The target is a DUF3558 domain-containing protein from Actinoplanes, or possibly one domain of it, and the binder is a 65-residue minibinder.

Target sequence: MRVRVITAALLIVLAGGCARGDVTTGAPAPVPARSGAPAPDVHDRWKSCDTAAPPSVDDWFTAGQDALGLPRLDDGFRPVAAIVCRVEMREVPGTGMVAIAEEVRADDLTALLSALRLPDEPATAEACTEELPLVPWLALVDRDGRWIRPGVPIDSCRKPRIEFRQAYGALVTTVVTSRRLPGR

Starting binder sequence: MVVDLYEDSPVDALREVLEIFIKLKEPLIGLYEDKDGNIFVFVVNPDENGNPKTEEYKVLPEKKQ

The predicted pose of the binder on its target:
Amino acid sequence: MRVRVITAALLIVLAGGCARGDVTTGAPAPVPARSGAPAPDVHDRWKSCDTAAPPSVDDWFTAGQDALGLPRLDDGFRPVAAIVCRVEMREVPGTGMVAIAEEVRADDLTALLSALRLPDEPATAEACTEELPLVPWLALVDRDGRWIRPGVPIDSCRKPRIEFRQAYGALVTTVVTSRRLPGR
Amino acid sequence: MVVDLYEDSPVDALREVLEIFIKLKEPLIGLYEDKDGNIFVFVVNPDENGNPKTEEYKVLPEKKQ
Repeated sequence: MRVRVITAALLIVLAGGCARGDVTTGAPAPVPARSGAPAPDVHDRWKSCDTAAPPSVDDWFTAGQDALGLPRLDDGFRPVAAIVCRVEMREVPGTGMVAIAEEVRADDLTALLSALRLPDEPATAEACTEELPLVPWLALVDRDGRWIRPGVPIDSCRKPRIEFRQAYGALVTTVVTSRRLPGR
Repeated sequence: MVVDLYEDSPVDALREVLEIFIKLKEPLIGLYEDKDGNIFVFVVNPDENGNPKTEEYKVLPEKKQ
């Protein structure tokens, strides 16, 4: 089966972690560089994930990945909250696992902002593992309700820096809105 | 334990691997290939309360020149 072939290659990469550069025998595809813009675009008043994030919730699963190339947060934007547009799974007694589209808000941004301000690491000549962590669709909102999508700092393999992933995981969030997605 | 997931979307695949976790209560790795060849890896472990904590990855494809 296709999955078994991919599993073996992924496990080898995760277990060994070296020499992956020579397995890309063609020239690597151009990886989009970080935007040259000095700061993220500032948008008008935040309304909702349904207006800001892509319209299909299946696309929310990968919609945050472009943040690896967006302009970095600068000192010109003073956020007071973060909003995340995500799909969460919840066990419902009698039904099983259901998928929930959520808009969540975090007000304590100390760790997140520290992580978002870290520099991109220089690219490595060494082999990189093939797994790319998914980056959430995340916005920062200022006290006037304006918002940005900040660029996420990258490591030497152009993956989100671990400091960002840890800070995101430590956010204390509240659900602003939610809706159950249809089950299959 | 590593399981192969056959669903129509990565959201449905993630739901399936979590349903397996609920029944087995053991760490899992779910593997899912969509119809376009994108490969997703779902790593599911219990948190301190026994609830599933999931990490999601996309496997980078070999990019064309």

The site has two main parts. The binder's first helix lies against target F61, V87, M89 and M97, while its fourth strand and the following loop run alongside target E130 to L134. All structures here, and all judgments of stronger, weaker or unchanged binding, are computed rather than measured.

With the starting design as the current lead, how well does the binder bind after Q to K at position 65? About as well as before, by prediction. Neither side chain at the binder's tip keeps hold of the target, and the replacement is set aside.

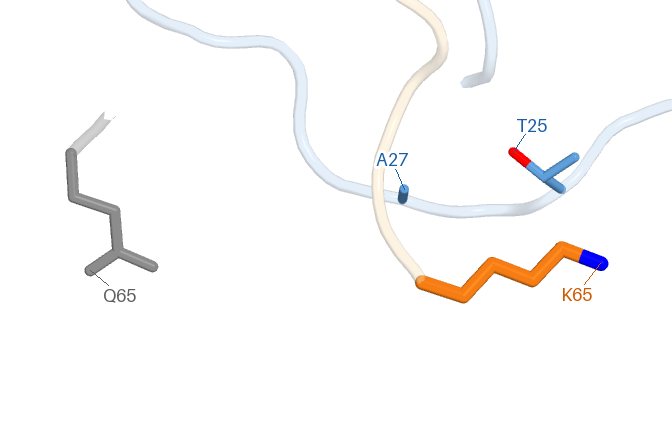
Q to K at position 65, with the old side chain gray, the new one orange, and target T25 and A27 blue. Only one of the repeated predictions is pictured each time, with dashes for its possible hydrogen bonds; some don't hold up in repeat predictions, and the text doesn't count them.

How is binding affected by Y to R at position 57? Predicted binding suffers badly. In the fourth strand, binder Y57 rests against target E131, L132 and P133, whereas the arginine variant cannot be placed reliably. A flexible, charged chain is probably a poor substitute for the broad ring, even beside a glutamate.

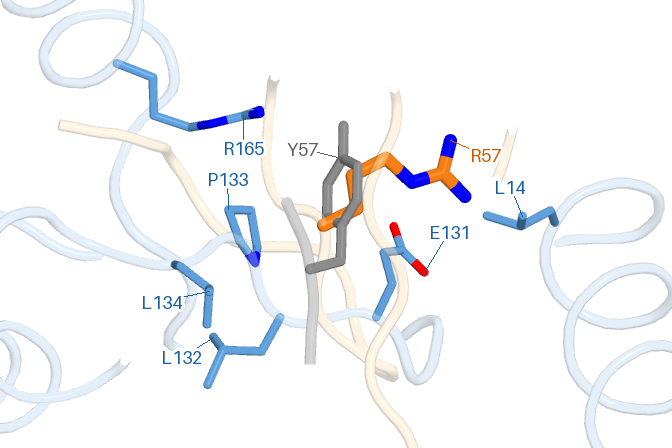
Y to R at position 57, with target E131, L132 and P133.

Does V to F at position 59 gain affinity? No, predicted affinity falls. This strand position trades target L10 for E130 and E131, and the binder shifts. Although contacts form elsewhere, binder L60 loses its backbone hydrogen bond to target E130 and its packing against E130 and L132. The bulkier ring seems to cost its neighbor's grip.

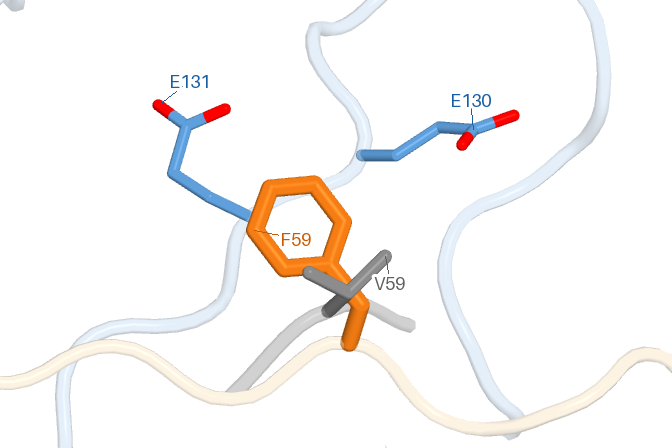
V to F at position 59, with target E130 and E131.

After P to V at position 10, how well does the binder bind? Far less well, the prediction says. Binder P10, in the first helix, lies against target F61, and with valine no dependable complex emerges. Proline often sits snugly on aromatic faces, a fit that branched valine may not reproduce.

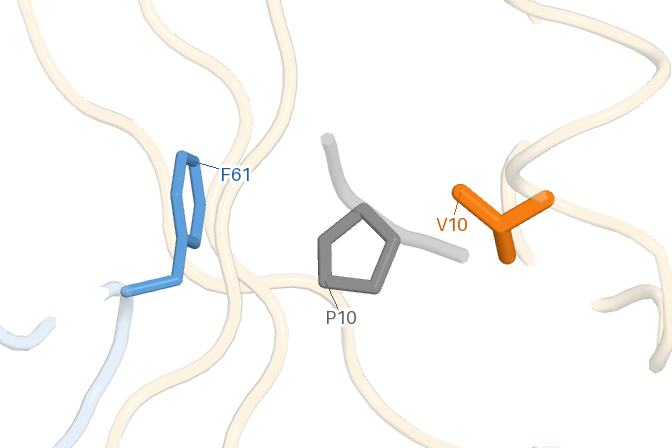
P to V at position 10, with target F61.

How is binding affected by Y to D at position 57 together with L to F at position 60? It is predicted to weaken greatly, leaving the binder's placement uncertain. Both original residues lie along the target's E130 to P133 stretch. Aspartate removes a ring and brings negative charge near glutamates, while phenylalanine may crowd the backbone pairing, but their effects cannot be separated.

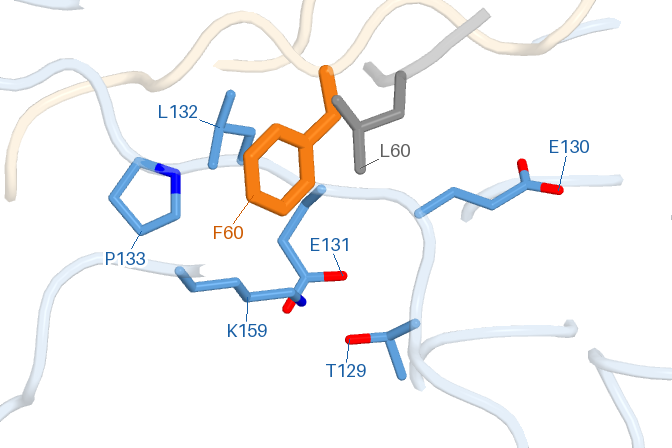
L to F at position 60, with target E130, E131 and L132.

Is P to R at position 10 an affinity-raising replacement? No, computed affinity drops sharply, and again there is no trustworthy arrangement. Since a small hydrophobic residue and a long charged one both fare poorly, proline's fit against target F61, or its backbone constraint, probably matters.

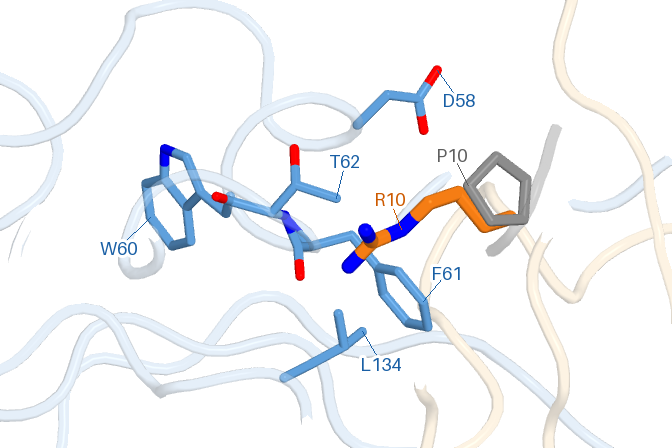
P to R at position 10, with target D58, W60 and F61.

After R to D at position 15 and L to M at position 31, how well does the binder bind? Much less well is the expectation, with no convincing bound structure. Binder R15 reaches from the helix across target M89 and M97, while binder L31, in the second strand, has no consistent partner. Short, charged aspartate would cover methionines poorly, though neither replacement is tested alone.

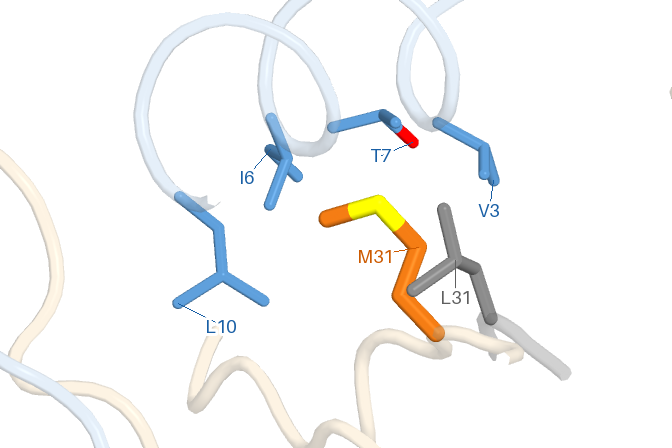
L to M at position 31, with target V3, I6 and L10.

How is binding affected by D to K at position 36? Positively, in the prediction. The aspartate in this binder loop has no lasting contact, but lysine forms a salt bridge with target D59, a likely source of the gain. Binder P10 also picks up target D58, and binder F40 reaches target L134. This variant becomes the current lead.

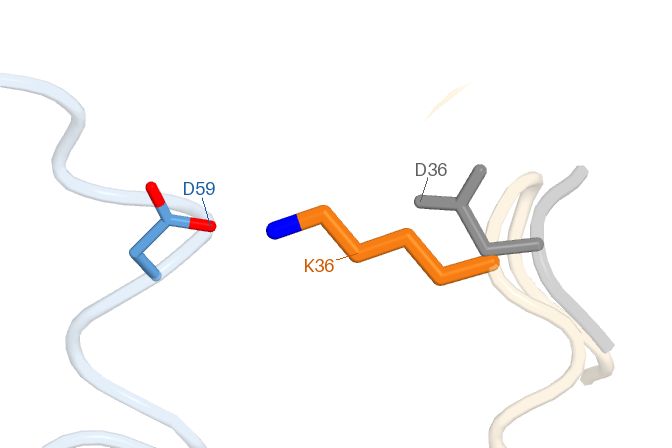
D to K at position 36, with target D59.

Does P to Y at position 61 raise affinity? No, it lowers modelled affinity. The loop proline only grazes target A29, while tyrosine leans on target E130. The binder's helix gains contacts, and its L31 loses one with target I6. These changes do not clearly explain the decline; proline's stiffness may be useful here.

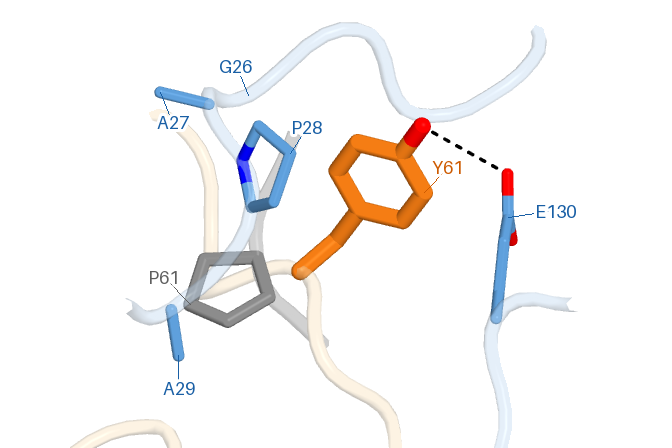
P to Y at position 61, with target A29 and E130.

After V to K at position 41 and E to R at position 62, how well does the binder bind? It is expected to bind better. In the third strand, a valine with no steady partner gives way to a lysine that lies against target E131 and forms a salt bridge with it. At loop position 62, a like charge near target E130 becomes another salt bridge. The binder shifts, and either replacement could be responsible for the gain. Both join K36 in the current lead.

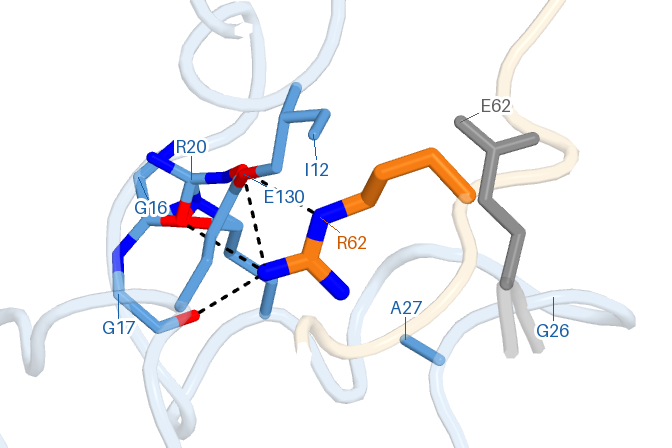
E to R at position 62, with target R20 and E130.

How is binding affected by R to H at position 62 with K to R at position 64? Hardly at all, as computed. Histidine gives up the salt bridge but touches target E130 and hydrogen-bonds to the backbone of target G26, perhaps compensating. Loop position 64 loses only a faint brush with target D22 and V23. The current lead stands.

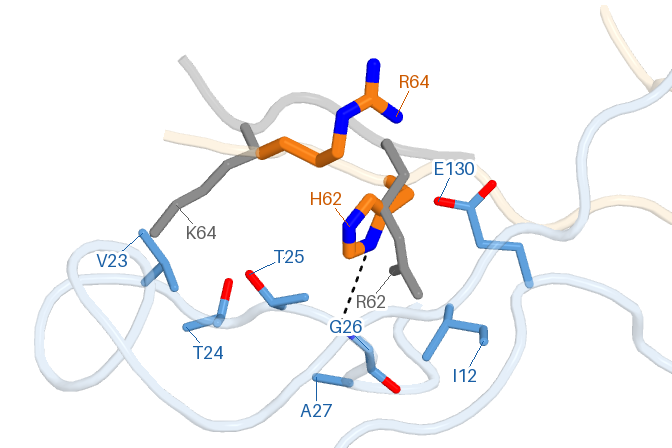
R to H at position 62 and K to R at position 64, with target V23, G26 and E130.

Does E to R at position 16 improve affinity? No, predicted affinity is about unchanged. Binder E16 in the helix touches target R2, while arginine finds no regular partner, so that contact appears dispensable. The replacement is not kept.

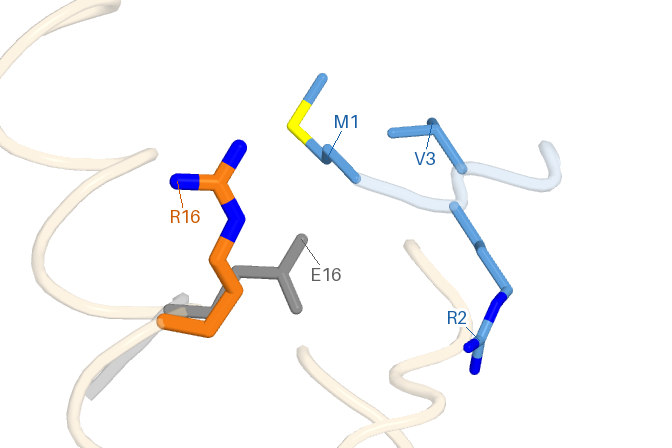
E to R at position 16, with target M1, R2 and V3.

After F to N at position 40 and K to R at position 64, how well does the binder bind? Much as before, in the model, so neither is adopted. Binder F40, in the third strand, covers target F61, T62 and L134, and neither new residue holds a contact. However, the binder shifts, its F42 meets target F61, and its S9 and V11 hydrogen-bond to target D58, which may offset the missing ring.

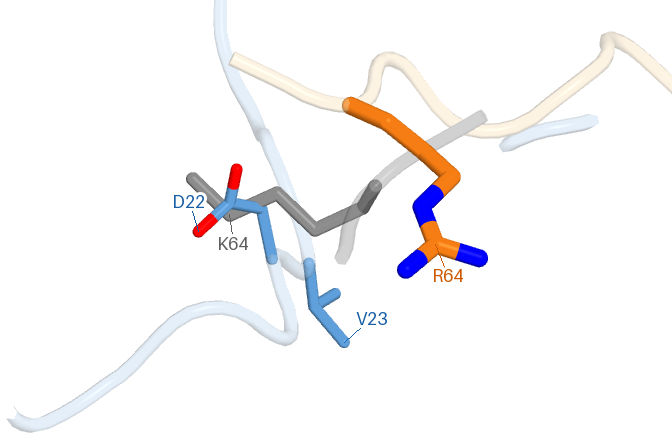
K to R at position 64, with target D22 and V23.

How is binding affected by I to M at position 22? Very little change is predicted. The helix isoleucine sits against target E91 and M97, which methionine merely skims. Looser packing seems tolerable here, and the current lead keeps isoleucine.

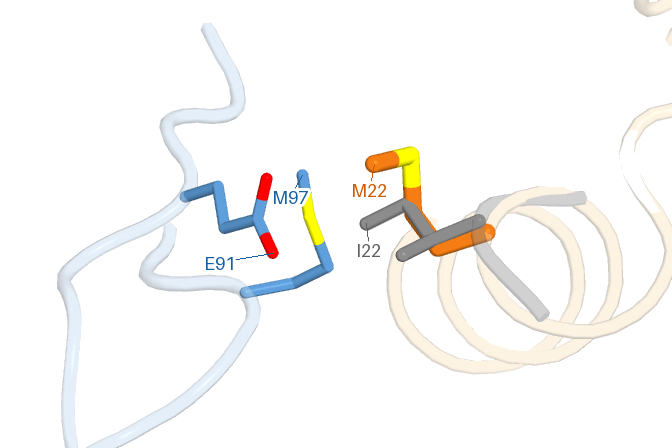
I to M at position 22, with target E91 and M97.

Does R to E at position 62 gain affinity? No, computed affinity stays about level, although the salt bridge to target E130 disappears. Because this variant restores the original glutamate while retaining binder K41, it points to K41 as the main source of the earlier paired gain. The current lead retains R62.

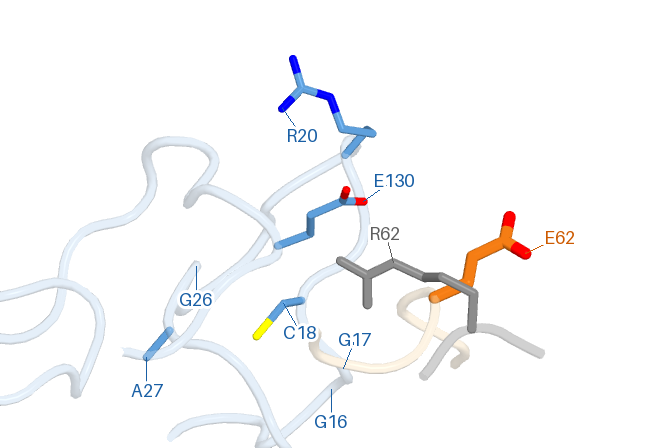
R to E at position 62, with target R20 and E130.

After K to L at position 58, how well does the binder bind? Better, according to the prediction. Both residues make the fourth strand's backbone hydrogen bond to target L132, but leucine also nestles against target T62 and L134. It probably helps by burying nonpolar surface beside the paired backbones, and it enters the current lead.

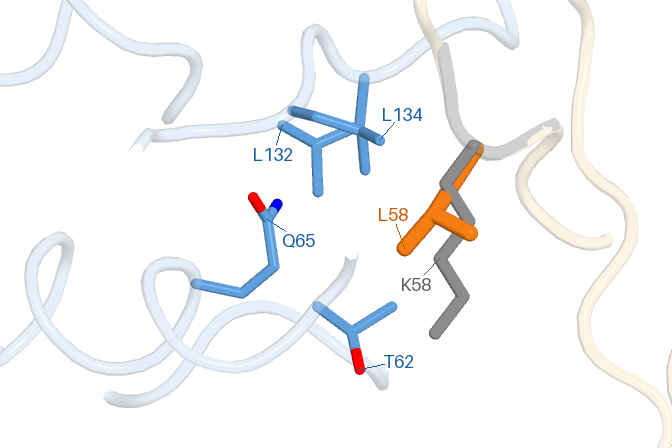
K to L at position 58, with target T62, L132 and L134.

How is binding affected by R to K at position 62? Not appreciably, as modelled, so arginine stays. Lysine loses the salt bridge to target E130 and just brushes target T24, again suggesting that this bridge adds little.

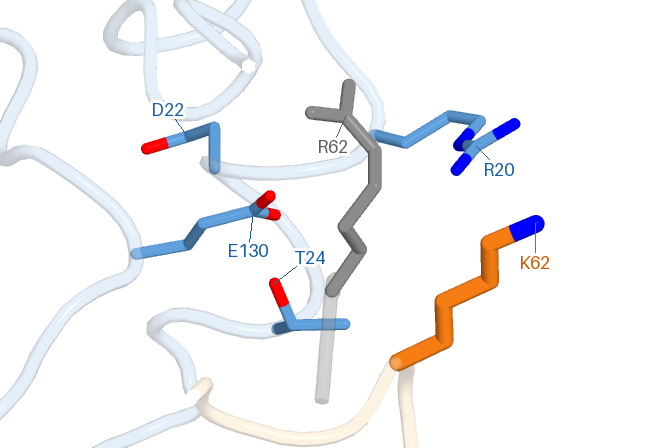
R to K at position 62, with target T24 and E130.

The best design overall carries D to K at position 36, V to K at position 41, K to L at position 58 and E to R at position 62. It is predicted to bind far better than the start, with a confidently modelled interface.

Final binder sequence: MVVDLYEDSPVDALREVLEIFIKLKEPLIGLYEDKKGNIFKFVVNPDENGNPKTEEYLVLPRKKQ

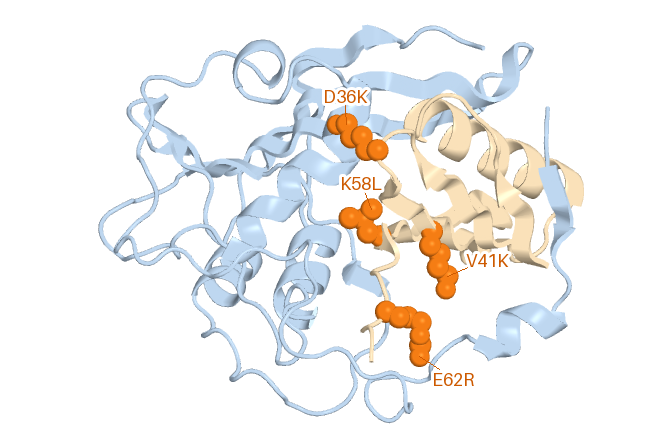
The whole final complex, with the target pale blue, the binder pale orange, and side chains that differ from the start as orange spheres.

The predictions favor a binder that covers both parts of the site. In its helix, they favor proline at position 10 against target F61, with nonpolar V11, L14 and L18 and the long chain of R15 covering the patch around target F61, M89 and M97. Along the target's E130 to L134 stretch, they favor backbone hydrogen bonds from binder positions 56, 58 and 60, supported by tyrosine at 57 and leucines at 58 and 60. Lysines at binder positions 36 and 41 complement target D59 and E131.

Binder positions 16, 22, 62, 64 and 65 tolerate the replacements tried, as does 40 when the binder resettles. The predictions discourage replacing proline at 10 or 61, putting a charge at 57, or adding a bulky ring at 59, and, less certainly, placing aspartate at 15.